User: How does this starting minibinder sit on its target, a PadR family DNA-binding transcriptional regulator from Actinomycetes?

Target: MSVRMGVLALLVAGPGYGYQLRGEFEHRTGGSWPLNIGQVYTTLDRLERDGLVARGDADDDGHVVYTATDAGHEEVARWFSEPVPPKRGRDELAIKFALAVTVPGVDVPRLVQVQRAAAVRNLQDLTRLKRSSDPADDLAWSLVLESMLFQAEADVRWLDHVESSVARYRPSPTPDSTAAAESSDATVRSAR

Starting design: SISYLTEDEFAEFLQGQMEAFLRRHGIEDPDDQTMAEAAEMLEPVWEVYDAEQAELARRAARQ

This is the structural model for those sequences.
């Protein structure tokens, strides 16, 4: 997600100054995406240069208040009317396991166990955070948190599928399969 | 070259420069106006970044 679009969307909802916008951004993301205050102000400066926000003079409290322009409103409306593009980059987890089943000597069941334990720990941490949230009070944070939970759950389910697939299509040789391999000229790949 | 950083990554890189500017001027707990002015001070650096992004886009269009 772009910090630029997040800051602009907050300003479409109402005028604000940089420290306030940082606080609102962190609140709506539940602190899951810490945002540097300098990044907020450089983002505001660039949005102003692009004509998407207008910078006001300091008010009675010394706050420099920004407002979204008509162009800023149109940009946010377009962003909300379009789908987020599908992820097209490589998935390191999927690639790692695809390679693991092709490289001789890799203990894939053990690798699954290690990776699954990490995913379960993440799921436990997220579940604890979910118990402290209430969708009726803060739907925005609940949606962000649940997105992370669904991903962690999907990782665990996928790893269970990897384990089952390896057991089904790549079973370990038995002792008597060594005798059968002795009599064959066919090249048999070692180790499963 | 700064051309391979996303806008957000480059802004994070510049956070240290903004902090150094505030320290040189003895500013602790800067207010909104001070932060807005510090961001304006970085505009020439952003112009270099923007020019490099435009060149990358031009090269990609030729390929």
């Amino acid at each position: 997600m772009s910090v630029r679009m997040g800051v602009l969307a907050l300003l479409v909802a109402g005028p604000g100054y940089g420290y306030q916008l940082r606080g609102e951004f962190e609140h709506r993301t539940g602190g899951s995406w810490p945002l540097n205050i300098g990044q907020v102000y450089t983002t505001l400066d660039r949005l102003e240069r692009d004509g998407l926000v207008a910078r006001g003079d300091a008010d009675d409290d010394g706050h420099v208040v920004y407002t979204a322009t008509d162009a800023g409103h149109e940009e946010v409306a377009r962003w909300f009317s379009e789908p987020v593009p599908p992820k097209r980059g490589r998935d390191e987890l999927a690639i790692k396991f695809a390679l693991a089943v092709t490289v001789p000597g890799v203990d894939v069941p053990r690798l699954v166990q290690v990776q699954r334990a990490a995913a379960v720990r993440n799921l436990q941490d997220l579940t604890r955070l979910k118990r402290s949230s209430d969708p009726a009070d803060d739907l925005a944070w609940s949606l962000v948190l649940e997105s992370m939970l669904f991903q962690a759950e999907a990782d665990v389910r996928w790893l269970d599928h990897v384990e089952s697939s390896v057991a089904r299509y790549r079973p370990s040789p038995t002792p008597d399969s060594t005798a059968a391999a002795e009599s064959s000229d066919a090249t048999v790949r070692s180790a499963r | 070259s700064i051309s391979y950083l996303t806008e957000d990554e480059f802004a994070e890189f510049l956070q240290g420069q903004m902090e150094a500017f505030l320290r040189r001027h003895g500013i602790e707990d800067p207010d909104d106006q001070t932060m807005a002015e510090a961001a304006e001070m970085l505009e020439p650096v952003w112009e270099v970044y923007d020019a490099e992004q435009a060149e990358l886009a031009r090269r990609a269009a030729r390929q």

Advisor: All structures and binding outcomes here are computed, and none is measured. The binder lays two helices against a mostly helical patch. Helix 1 runs past target V3, N36, G38 and Q39, while helix 2 covers target Y19, Y41 and T42 and reaches the charged D45, R46, R49 and R55. This design is the first baseline, and any design that beats the baseline replaces it.

User: What happens with E28→G + A39→D?

Advisor: The design is a far poorer predicted binder. Binder E28, in the connecting loop, has no steady partner, whereas A39 in helix 2 rests against target Y41 and T42. Burying a charge there is a plausible cause, but the new pose is uncertain and the mutations are not separated.

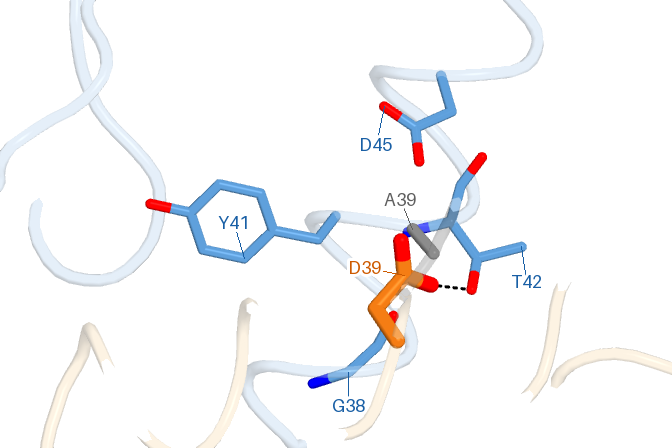
Binder A39→D is shown with the old side chain in gray, the new one in orange, and target G38, Y41, T42 and D45 in blue. Throughout, dashed lines are the polar contacts of just the one model drawn; the text counts only contacts that most of the models share.

User: And P30→A, in the loop?

Advisor: It is predicted to be tolerated, with no real change, so the baseline stays. Binder position 30 hydrogen-bonds to target Y19 through its backbone, which alanine does as well as proline. Binder Q33 loses contact with target V64 at no apparent cost.

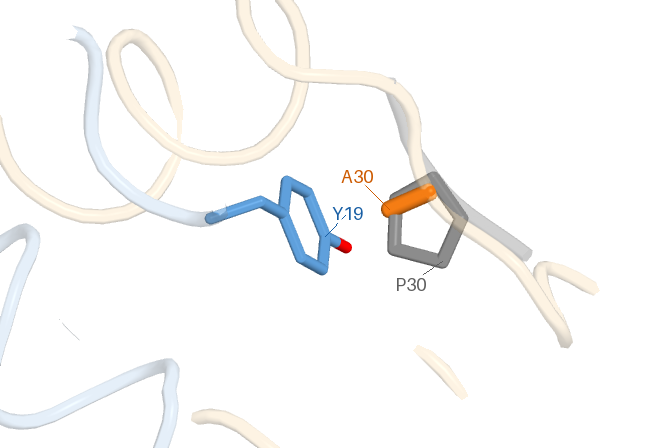
Binder P30→A appears beside target Y19.

User: What does D50→L do in helix 2?

Advisor: It underperforms in silico. Binder D50 forms a salt bridge with target R46, which uncharged leucine cannot make. That loss probably matters, although the variant has no reliable placement.

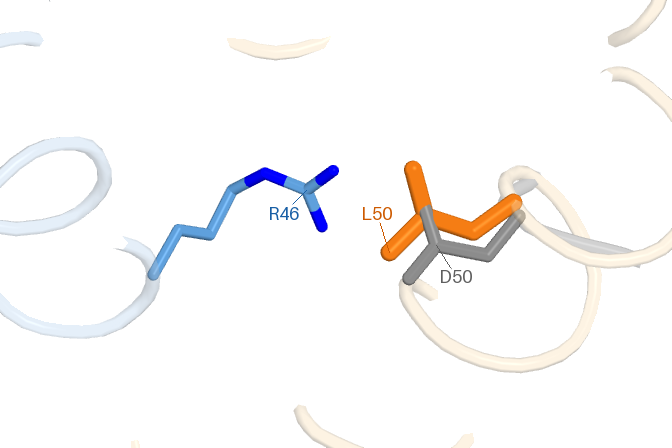
Binder D50→L is shown near target R46, with the variant laid onto the baseline pose.

User: How about A36→K + E40→G, in the same helix?

Advisor: This is expected to be a much weaker binder. Binder A36 grazes target Y41, R55 and Y66, and binder E40 pairs with that arginine. Lysine may crowd the site and repel the arginine, while glycine removes the salt bridge and may loosen the helix. The pose is too uncertain to distinguish these explanations.

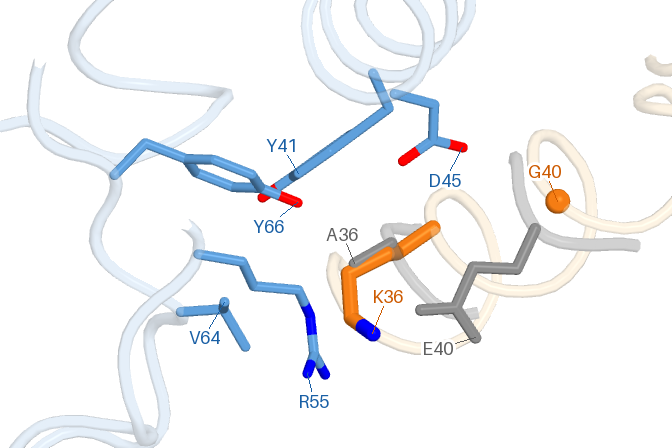
Binder A36→K + E40→G is drawn with target Y41, D45, R55, V64 and Y66.

User: What about E7→R in helix 1?

Advisor: The mutation is predicted to be severely damaging. Binder E7 makes a salt bridge with target R46. No dependable pose emerges for the variant, but reversing the charge presumably turns that attraction into repulsion.

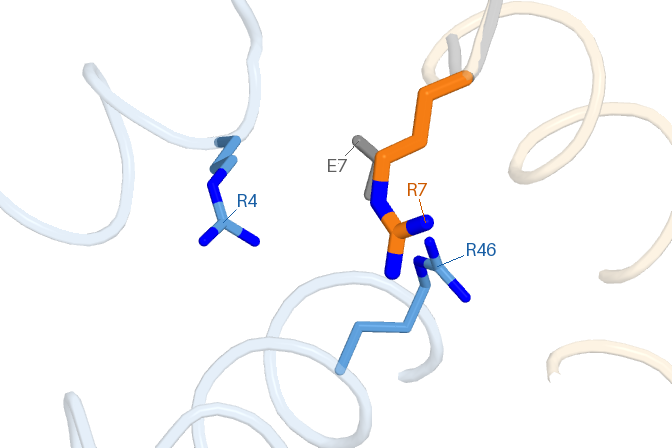
Binder E7→R is shown near target R4 and R46, with the variant overlaid on the baseline pose.

User: How does A11→H + D32→Q fare?

Advisor: It is a poorer predicted binder. Binder A11 in helix 1 lies against target Q39. Binder D32, at the start of helix 2, nestles among target Y17, H63 and V64 and hydrogen-bonds to target Y41. Both replacements are larger and either might disturb the fit, though their contacts remain unresolved.

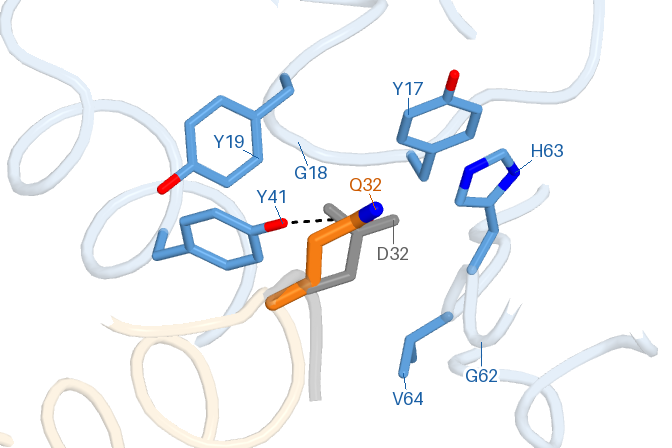
Binder D32→Q appears among target Y17, Y19, Y41, H63 and V64.

User: And L42→S + D50→Y, both in helix 2?

Advisor: The pair underperforms in silico and cannot be placed with confidence. Binder L42 only brushes target T42, so serine may matter more to the binder's own fold. Tyrosine at binder position 50, like leucine, gives up the charge that pairs with target R46, which could explain both results.

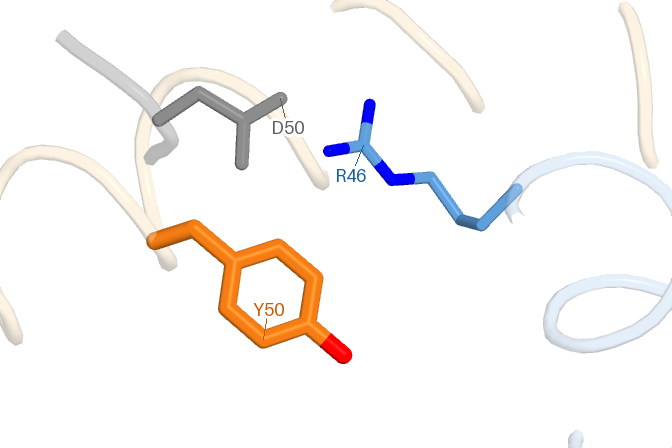
Binder D50→Y is drawn beside target R46.

User: What comes of A11→E + L42→K?

Advisor: A weaker binder is expected. Charged side chains replace nonpolar ones beside target Q39 and T42, where shedding water could be costly. Both designs that enlarge binder A11 lose ground, but each carries another mutation and lacks a trustworthy pose, so a preference for alanine is tentative.

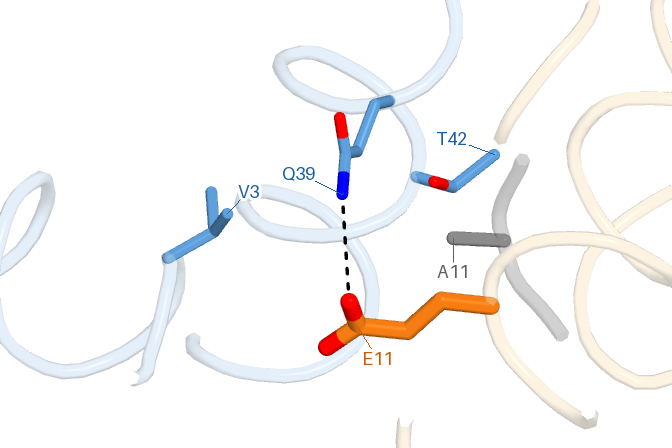
Binder A11→E is shown with target V3, Q39 and T42.

User: What about D31→A + D32→L, where the loop meets helix 2?

Advisor: This design underperforms badly in silico. Binder D31 has only glancing contact with target Y19, while D32 supplies the hydrogen bond to target Y41. A leucine side chain cannot make that bond, so it is the likelier cause, although the variant's position on the target is unclear.

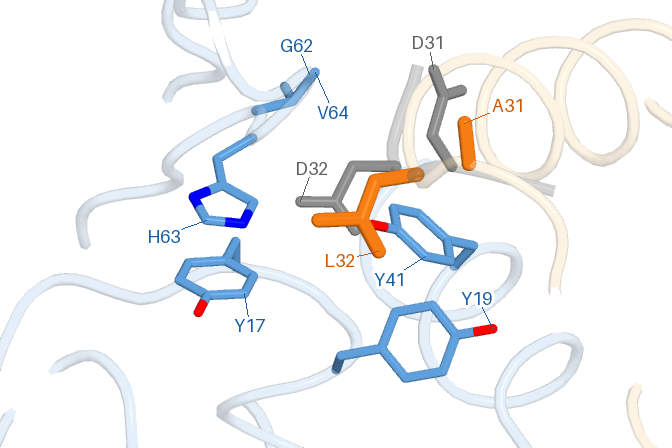
Binder D31→A + D32→L appears with target Y17, Y19, Y41, H63 and V64.

User: How does Q15→A + E40→R fare, with a mutation in each helix?

Advisor: It is a far better predicted binder and becomes the baseline. Binder A15 gives up glutamine's hydrogen bonds to the target backbone at G38 and Q39, but fits against both residues and N36. Binder E40 pairs with target R55 yet sits near the acidic D45; R40 instead bridges to target E48, despite the like charge of R55.

Elsewhere, binder E7 gains a salt bridge with target R4 and binder A36 settles onto target Y41, while binder A11 leaves target Q39. A closer fit and better charge matching may both contribute.

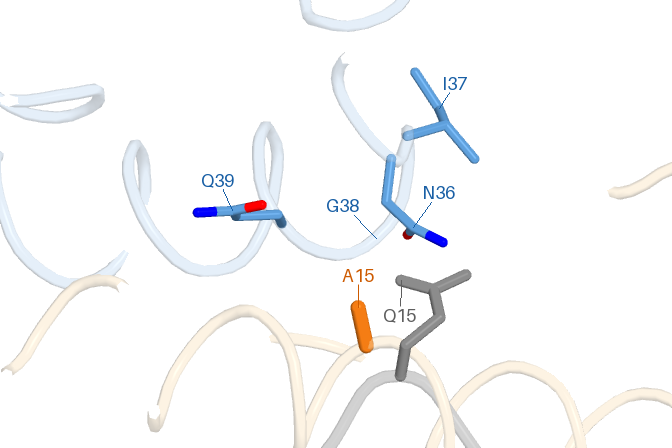
Binder Q15→A is drawn against target N36, I37, G38 and Q39.

User: From that baseline, what does A15→D + Q33→M do?

Advisor: It is predicted to be damaging. Binder D15 adds hydrogen bonds to target N36 and the G38 backbone, but these may not repay the cost of confining a charge there. Binder position 33 in helix 2 touches target A58 either way, and the bridge from binder E7 to target R4 disappears.

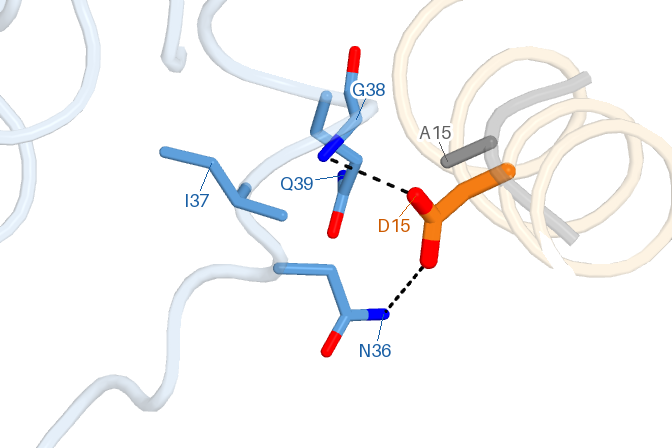
Binder A15→D is shown by target N36, I37, G38 and Q39.

User: And E43→R in helix 2?

Advisor: This design outperforms the baseline in silico and takes its place. Both side chains lie against target D45 and R49, but arginine replaces the like-charge encounter with D45 by salt bridges to target D45 and E48. Relief of that repulsion is a likely reason. Binder A11 also regains target Q39, while binder E7 loses its bridge to target R4.

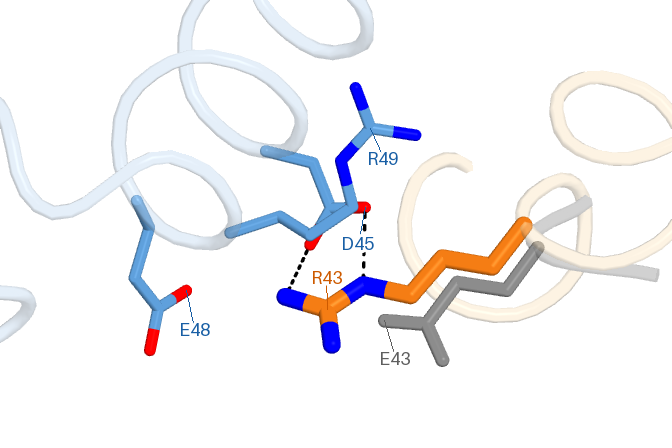
Binder E43→R appears with target D45, E48 and R49.

User: What happens with A36→V + R43→G?

Advisor: It is expected to be a stronger binder, and both mutations carry forward. Binder V36 keeps alanine's partners, target Y41 and V64, and offers them more nonpolar surface. Binder G43 loses arginine's salt bridges but hydrogen-bonds to target R49 through its backbone, suggesting that avoiding an acid here matters more than supplying a base.

Binder E7 now lies against target R4 and R46 and recovers its bridge to R4, while binder A11, A15 and R40 lose contacts with target Q39, N36 and D45, respectively. Neither mutation can be credited alone.

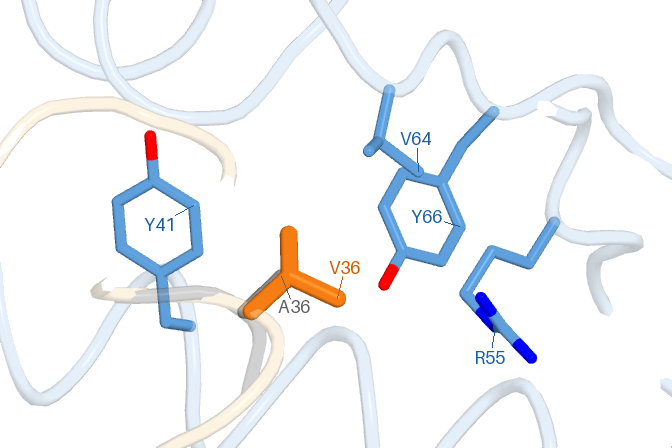
Binder A36→V is drawn among target Y41, R55, V64 and Y66.

User: How about D32→Y?

Advisor: The result is a far poorer predicted binder. Tyrosine still touches target Y17 and H63 and reaches Y19 and G62, but aspartate's hydrogen bonds to target Y41 and the V64 backbone vanish. Helix 1 also loses contacts with target V3 and R4, and gains such as a salt bridge from binder E47 to target R49 do not compensate. Together with the glutamine and leucine designs, this suggests a site suited to a short hydrogen-bond acceptor.

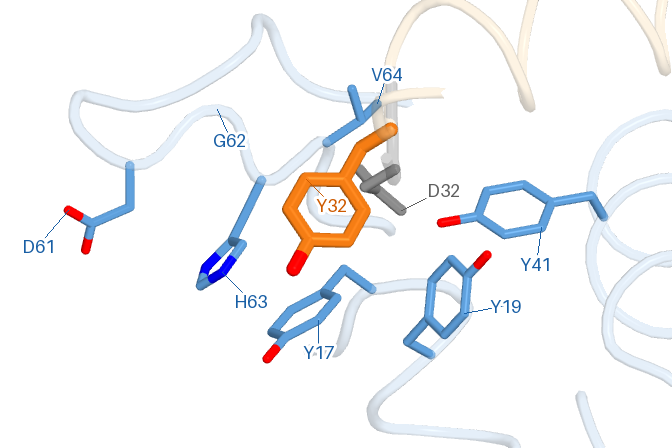
Binder D32→Y is shown among target Y17, Y19, Y41, G62, H63 and V64.

User: What does A39→D + R40→E do?

Advisor: It underperforms in silico. Binder D39 stays against target Y41 and T42 but brings its charge close to target D45. Binder E40 bridges to target R55 in place of E48, and binder Q33 loses its hold on target A58 and G62. Extra negative charge beside an acidic patch is a reasonable explanation, consistent with the earlier design containing A39→D.

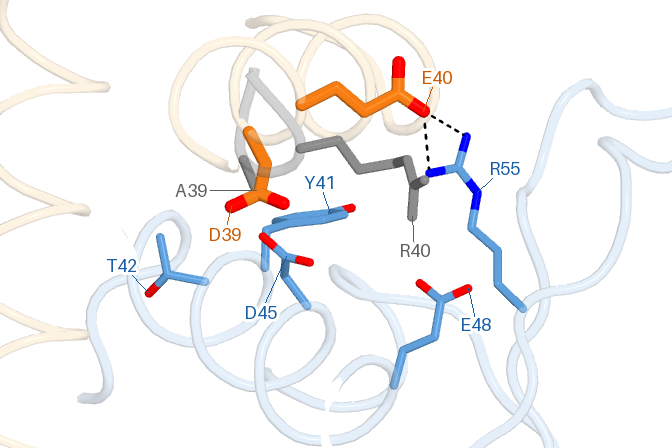
Binder A39→D + R40→E appears with target Y41, T42, D45, E48 and R55.

User: And R40→K + P44→I, also in helix 2?

Advisor: The pair is predicted to be tolerated, about level with the baseline, and is not carried forward. Binder K40 stays positive and makes a backbone hydrogen bond to target R49 but lacks the bridge to target E48, so that particular bridge seems dispensable. Binder position 44 hardly reaches target R49 with either side chain.

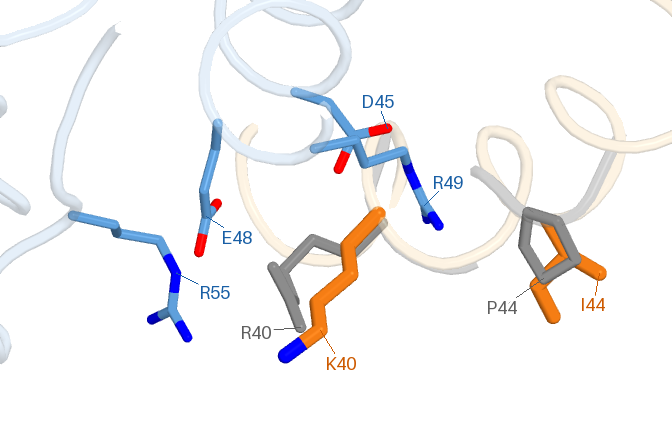
Binder R40→K + P44→I is drawn with target D45, E48, R49 and R55.

User: What about D8→H in helix 1?

Advisor: This is expected to be a weaker binder. Binder D8 hydrogen-bonds to the target backbone at V3 and R4, a role well suited to a carboxylate. Histidine loses those bonds and merely skims target Q39, and neighboring binder E7 lets go of target R4. Loss of this anchor probably outweighs the new contacts from binder E47 and D50 to target R49.

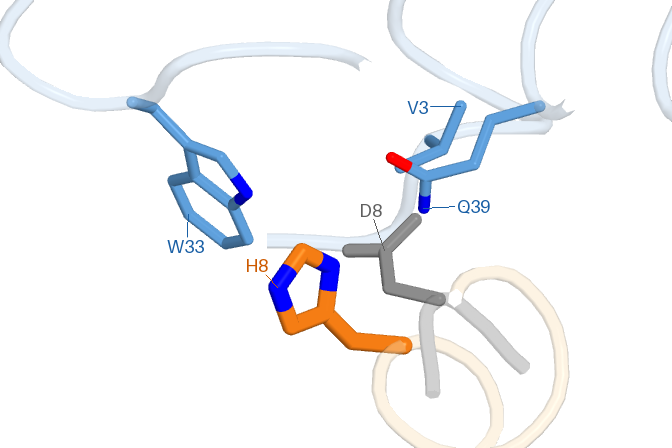
Binder D8→H is shown with target V3, W33 and Q39, with the old binder laid onto the new pose.

User: Which design ranks highest overall?

Advisor: The design carrying Q15→A + A36→V + E40→R + E43→G relative to the start. It is a far better predicted binder than the starting design, and its interface is modelled with confidence.

Final design: SISYLTEDEFAEFLAGQMEAFLRRHGIEDPDDQTMVEAARMLGPVWEVYDAEQAELARRAARQ

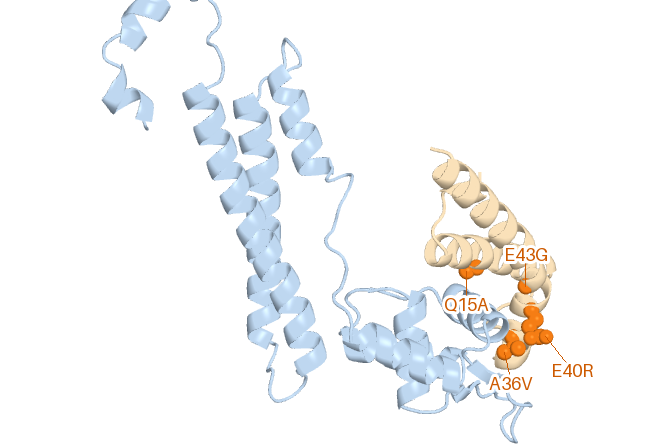
The whole final complex shows the target in pale blue and the binder in pale orange, with side chains that differ from the start as orange spheres.

User: So what does this target want from a binder?

Advisor: The predictions favor acidic anchors at specific binder positions: E7 for target R4 and R46, D8 for the target backbone at V3 and R4, D32 for target Y41 and the V64 backbone, and D50 for target R46. A single mutation at each weakens predicted binding, most sharply at positions 7 and 32.

Between the anchors, they favor compact nonpolar side chains: binder A15 against target G38 and Q39, binder V36 against target Y41 and V64, and binder A39 against target Y41 and T42. These preferences come from paired mutations and are less certain. Binder M18, M35 and W46 add packing but are never varied.

Near target D45 and E48, the predictions lean toward arginine or lysine at binder position 40 and glycine or arginine at 43. They argue against acids at binder positions 15, 39, 40 and 43, a positive charge at 7, and larger side chains at 32.